The nanobody covered a patch of the tRNA threonylcarbamoyladenosine biosynthesis protein TsaE, from Flavobacteriales, where two helices run out into loops beside the ends of two strands. That surface offered exposed backbone, a few hydrophobic side chains and charges of both signs. Every structure and outcome here was computed, and nothing was tested at the bench.

Target sequence: MYSYKAHTVDDLIKPAKKIVSLINDHSIFTFKGDMGSGKTTLIGVVCKLLETEPASSPTYAIINSYKSTKIGDVFHFDCYRLNNQNEAIESGLDEIIYSGSPCFIEWADKIQNLLPNKFVEVKIEPHNTYRTITITL

Starting nanobody: QVQLQESGGGLVQPGGSLRLSCAASGFTSSIIAMRWYRQAPGEEREFVAFINSRSGSTNYADSVKGRFTISRDNGKNTLYLQMNSLKPEDTAVYFCVAVLSDHTNSWGQGTQVTVSS

In silico complex, binder last:
Amino acid sequence: MYSYKAHTVDDLIKPAKKIVSLINDHSIFTFKGDMGSGKTTLIGVVCKLLETEPASSPTYAIINSYKSTKIGDVFHFDCYRLNNQNEAIESGLDEIIYSGSPCFIEWADKIQNLLPNKFVEVKIEPHNTYRTITITL
Amino acid sequence: QVQLQESGGGLVQPGGSLRLSCAASGFTSSIIAMRWYRQAPGEEREFVAFINSRSGSTNYADSVKGRFTISRDNGKNTLYLQMNSLKPEDTAVYFCVAVLSDHTNSWGQGTQVTVSS
């Protein structure tokens, strides 16, 4: 369990570097927090450290794919718009989760039955002047 | 558990070829994908090649595309990297990695490739 305090976007570099180091041993990362908590911002810092290129046209409405010079293909899920888990299966999300490529998943509670037993949870909790980022294995 | 052992590294002149092997043992049915990474002295580890264990689809880093080929043996748990038209910038320790069905990775110890005149 790793914990970080972030007052500015630059403070996200340390937790982002930790997430990048965990990609060596894990492929599934969930990002938990309320709307506007900074999930996509943190994923953006992680993707910058991975030297990804801008997203091309998505294969699925809820999935962006990026190509990293450091680790290959990376998938970014935003499950906010999913109505149920059957919709996720019909969209092929289970195939991508089990593809062996790293997945960064926002709103993962929408696809809880598709998640493996082992994944990295990144939790972002806002406070008045800062955020707490907690990484749980 | 899956154990990985790389072999086939060595010293080669620019323009030469090498074939790296990665033997997998243990619960190899749990392997869903395999990769090669490399790390040069003083640099971060970088992606080289990927193969999906079920579909056989492959991806390559732009720096090796057209020169390197990832493949697997039928009926054997051996991953290969055929490296052609080698350049001094290909000098690195090459690592074999298996992605397992529990979404964790198993790493080999690495094999040194040195491309020098």

Residues are numbered sequentially along each chain, not by an antibody scheme. At the start, the binder's CDR3 lay along target residues Ile23 to Ile28, its CDR1 met the target's Tyr98 and Gly100, and its framework residues Glu44 and Phe47 held the target's Lys70 to Gly72. Each mutant was built on the best design so far and compared with it.

The first mutant was Ile32Glu/Asn52Asp/Asn105Arg. In the binder, Ile32 (CDR1) rested against the target's Tyr98 and Gly100, Asn52 (CDR2) grazed Ser99, and Asn105 (CDR3) lay against Asn24 and Asp25, hydrogen bonding to the backbone from Ile23 to Asp25. The predicted effect was strongly negative, and no reliable pose emerged. A charge replacing a hydrophobic contact may have been costly, but the three mutations could not be separated.

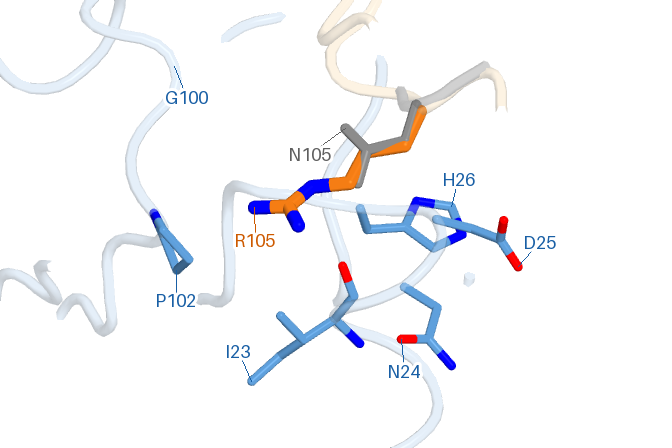
Asn105Arg laid onto the earlier pose near target Ile23 to His26, with the old side chain gray, the new one orange and target residues blue. In every panel, a dashed line is a polar contact in that particular model; the text goes by what most predictions agree on, which may be fewer bonds.

Thr104His changed a CDR3 residue that only brushed the target's Asp25, His26 and Lys118. It was predicted to weaken binding. The complex could not be modelled with confidence, so crowding by the larger ring remained a guess.

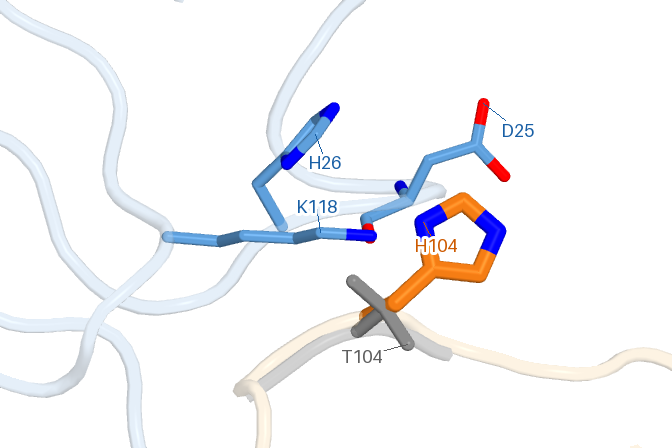
Thr104His beside target Asp25, His26 and Lys118.

Arg35Tyr replaced a CDR1 side chain that hydrogen bonded to the backbone of the target's Gly100. This was predicted to be highly deleterious and left the pose uncertain. Arginine is a long, flexible donor suited to reaching carbonyl oxygens, a job that a rigid tyrosine probably could not take over.

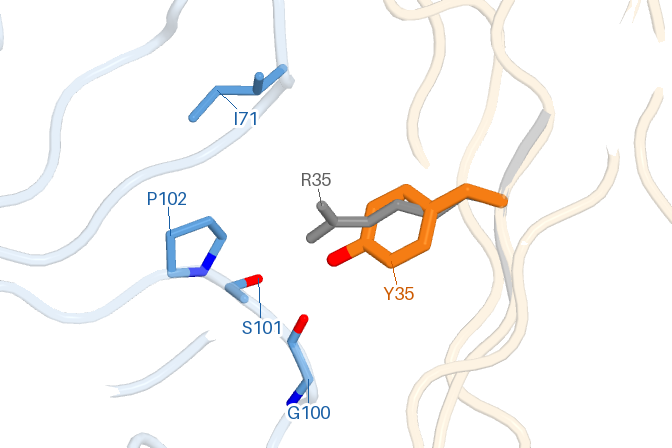
Arg35Tyr laid onto the earlier pose near target Ile71 and Gly100 to Pro102.

Val99Ala/Ser101Asn/Thr104Asp altered three CDR3 residues. Val99 sat against the target's Gly100, Ser101 skimmed Tyr98, and Thr104 lay at the edge of Asp25, His26 and Lys118. Predicted binding weakened sharply, with no dependable placement. Lost valine packing or a new acid near Asp25 could each have contributed.

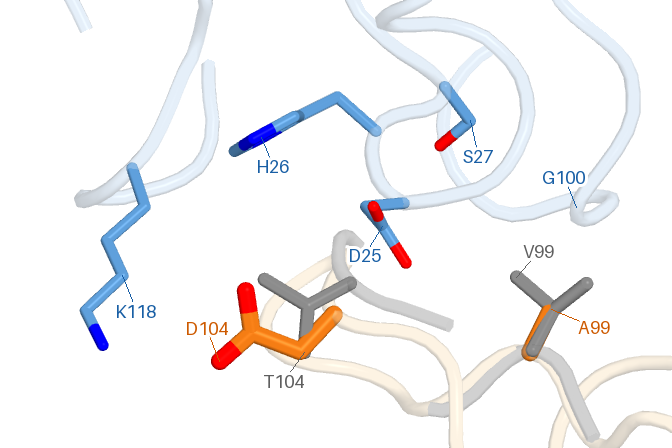
Thr104Asp and Val99Ala with target Asp25 to Ser27, Gly100 and Lys118.

Thr104Ser removed just a methyl group from that light contact with the target's Asp25, His26 and Lys118. The predicted effect was negative, again without a trustworthy pose. Since larger and smaller replacements both fared worse, threonine's branched shape may have helped set the loop's conformation.

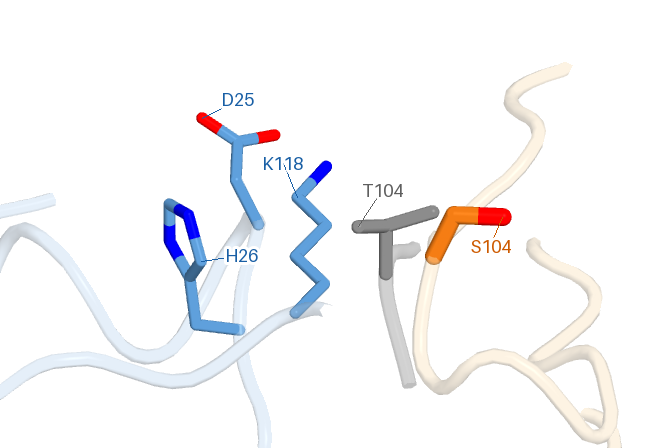
Thr104Ser beside target Asp25, His26 and Lys118.

Asn105Thr replaced the amide that bonded to the backbone of the target's Ile23 and Asn24, at a position whose own backbone paired with Asp25. It was predicted to weaken binding greatly, and the model settled on no clear arrangement. Threonine branches right beside the main chain and may have fitted this spot poorly.

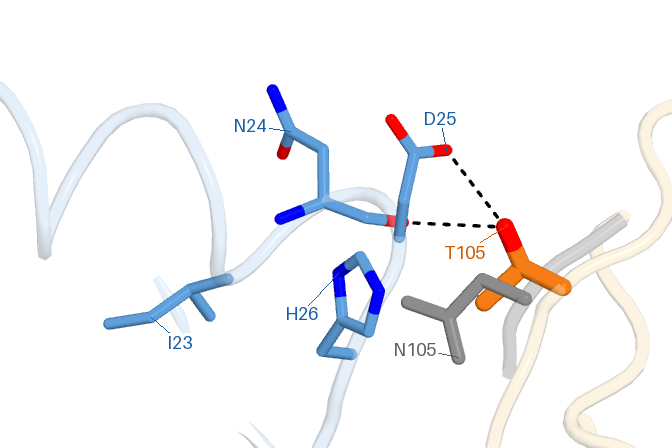
Asn105Thr against target Ile23 to His26.

Asn105Leu put a hydrocarbon in place of the same amide, alongside the target's Ile23 to Asp25. This was predicted to strengthen binding, and it became the best design so far. Leu105 gave up the bonds to Ile23 and Asn24 but kept the backbone pairing with Asp25 and extended its packing to His26. Elsewhere, the binder's Tyr60 gained a hydrogen bond to Lys67, and its His103 another to Ser27. Leucine, like asparagine, branches one carbon further out than threonine, so shape seemed to matter more than polarity.

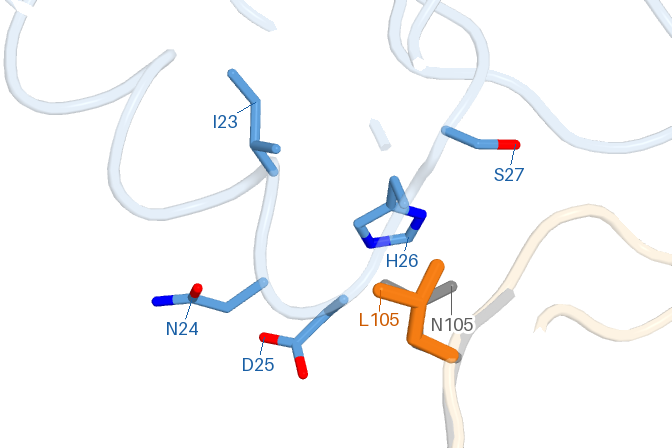
Asn105Leu against target Ile23 to Ser27.

Ile32Val, made with Leu105 in place, shortened the CDR1 side chain touching the target's Tyr98 and Gly100. The predicted effect was severely negative, and no reliable pose was found. Isoleucine's extra carbon was probably needed to reach the tyrosine.

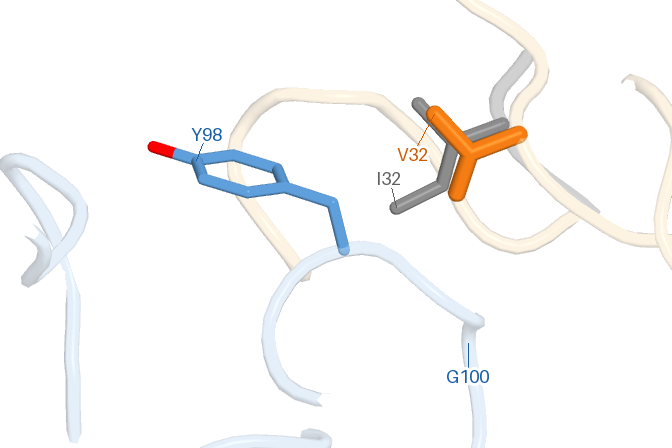
Ile32Val near target Tyr98 and Gly100.

Asn52Ser shortened a CDR2 residue in marginal contact with the target's Ser99. The mutation was predicted to be deleterious. Ser52 made no lasting contact with the target, which suggested that it was too short to bridge the gap.

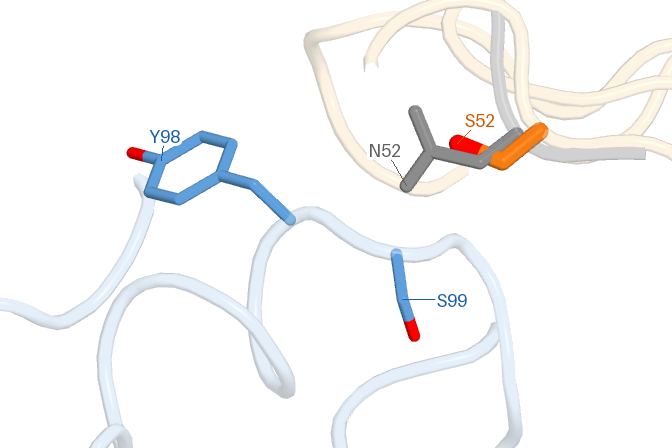
Asn52Ser near target Tyr98 and Ser99.

Phe50Leu exchanged a CDR2 ring that lightly touched the target's Ser99, Gly100 and Ser101. The predicted effect was positive, and the mutation was carried forward. Leu50 touched the same loop just as lightly, but the binder's Arg35 gained a hydrogen bond to the backbone of Ile71, and its Asn52 one to that of Ser99, while Ile32 lost contact with Gly100. The smaller side chain may have let its polar neighbours settle closer to the target.

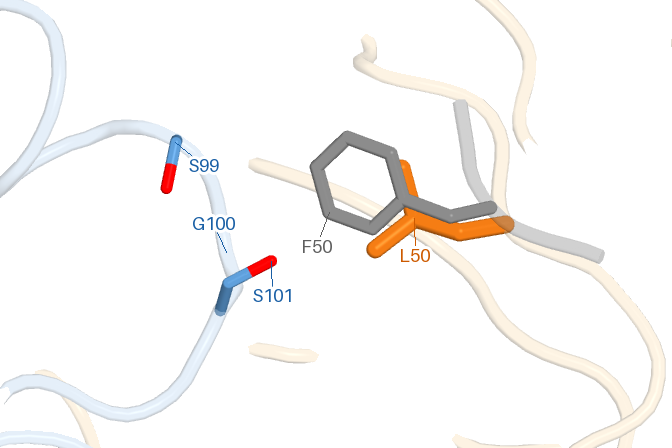
Phe50Leu beside target Ser99, Gly100 and Ser101.

Asn59Asp charged a CDR2 residue that hydrogen bonded to the target's Asp73. It was predicted to weaken binding. Asp59 formed a salt bridge with the target's Lys67 but sat close to the like charge of Asp73. The binder's Asp62 lost its own bridge to Lys67, and Arg35 its bond to Ile71. In effect, one ion pair seemed to have been traded for another at the price of repulsion.

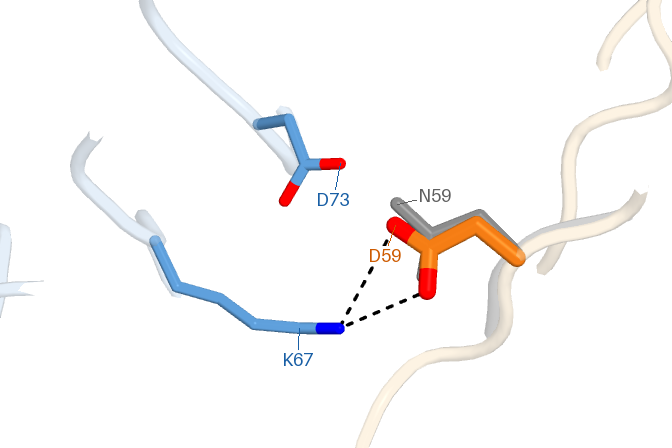
Asn59Asp with target Lys67 and Asp73.

Ile32Leu/Asn52Thr/Leu105Phe involved the binder's packing against the target's Tyr98, its hydrogen bond to Ser99, and its contact with Asn24 to His26, respectively. Together they were predicted to be very deleterious, and the pose became uncertain. Ile32 and Asn52 had each proved sensitive alone, so the result could not be pinned on the phenylalanine.

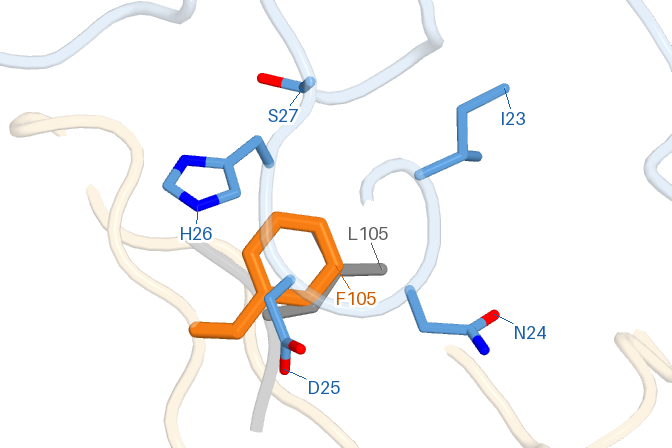
Leu105Phe against target Ile23 to Ser27.

Ser53Phe/Ser55Arg/His103Gly combined two CDR2 serines that had no stable target contact with a well-connected CDR3 histidine. His103 hydrogen bonded to the target's Ser27 and Ile97 and nestled against Ile28, Ile97, Tyr98 and Pro116. The predicted effect was strongly positive, making this the best design so far. Arg55 formed a salt bridge with the target's Glu95, while Phe53 found no regular partner. Gly103 shed the ring's contacts but kept the backbone bonds to Ser27. The binder's Asp102 now paired backbone to backbone with Lys118, and Leu105 reached Ser27. The new ion pair and a more closely seated CDR3 were both plausible causes, though this mutant could not distinguish them.

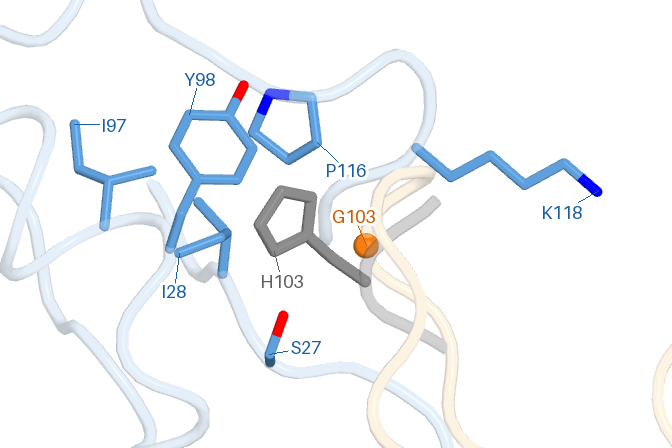
His103Gly with target Ser27, Ile28, Ile97, Tyr98, Pro116 and Lys118.

Asn52Thr/Val99Thr/Leu105Ser changed the binder residues that bonded to the target's Ser99, touched Gly100, and lay along Asn24 to Ser27. The combination was predicted to weaken binding substantially. Thr52 touched Ser99 without the hydrogen bond, Thr99 still met Gly100, and Ser105 held only Asp25. Although the binder's Arg55 gained packing against Glu95, Gly103 lost its bonds to Ser27 and Arg35 its bond to Ile71. The interface appeared to have loosened in several places, with no single mutation clearly responsible.

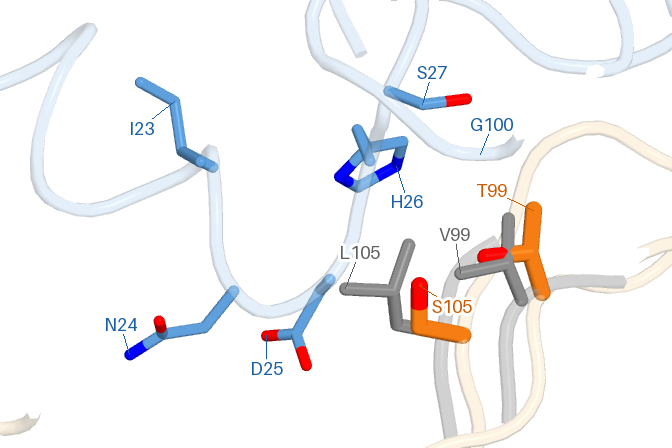
Leu105Ser and Val99Thr with target Ile23 to Ser27 and Gly100.

Gly103His restored the histidine where glycine had held the target's Ser27 through backbone alone. The predicted effect was negative. His103 regained its packing against Ile28, Ile97, Tyr98 and Pro116, but the binder's Asp102 and Thr104 lost their respective backbone pairing and packing with Lys118, and Leu105 drew away from Ser27. This isolated glycine as a contributor to the earlier gain. The ring, for all its contacts, probably propped the rest of the loop off the surface.

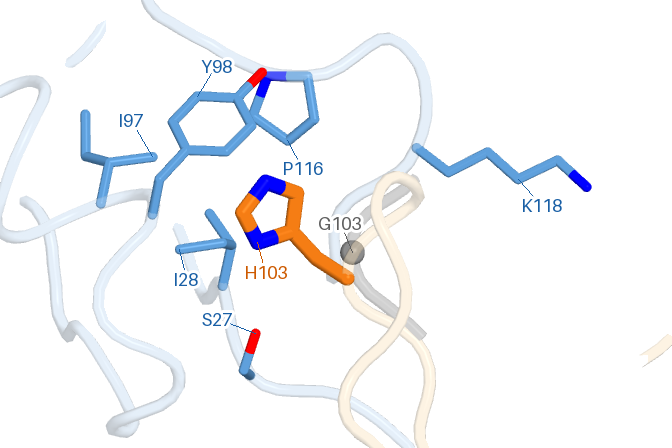
Gly103His with target Ser27, Ile28, Ile97, Tyr98, Pro116 and Lys118.

The best design overall carried Phe50Leu/Ser53Phe/Ser55Arg/His103Gly/Asn105Leu. It was predicted to bind far better than the starting nanobody, with a confidently modelled interface.

Final nanobody: QVQLQESGGGLVQPGGSLRLSCAASGFTSSIIAMRWYRQAPGEEREFVALINFRRGSTNYADSVKGRFTISRDNGKNTLYLQMNSLKPEDTAVYFCVAVLSDGTLSWGQGTQVTVSS

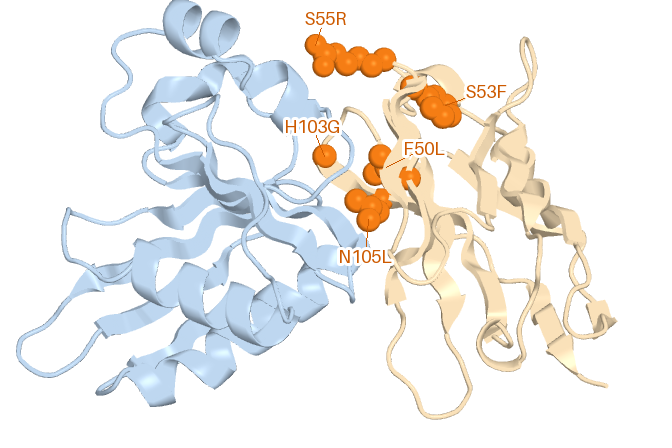
The final complex, with the target pale blue, the binder pale orange and side chains that differ from the start as orange spheres.

On this target, the predictions favored a binder that lay close against exposed backbone. In CDR3, that meant glycine at 103 and leucine at 105, pairing with the target's Ser27 and Asp25, with Thr104 kept between them and Asp102 bonded to Lys118. Around the target's Tyr98 to Gly100, they favored the full length of Ile32, the hydrogen bond donors Arg35 and Asn52, and the smaller leucine at 50 over phenylalanine. A neutral Asn59 suited the target's Asp73. The binder's Arg54 and Arg55 met the acidic Asp94 and Glu95, and its framework residues Glu44, Phe47 and Trp107 held Lys70 to Gly72 and Asn24, although none of these was tested alone.

The predictions disfavored shortening the binder's Ile32 or Asn52, replacing Arg35 with tyrosine, putting histidine or serine at 104 or threonine at 105, and placing an acid beside the target's Asp73. They also disfavored histidine at 103, where a side chain rich in contacts appeared to cost its neighbours more than it added.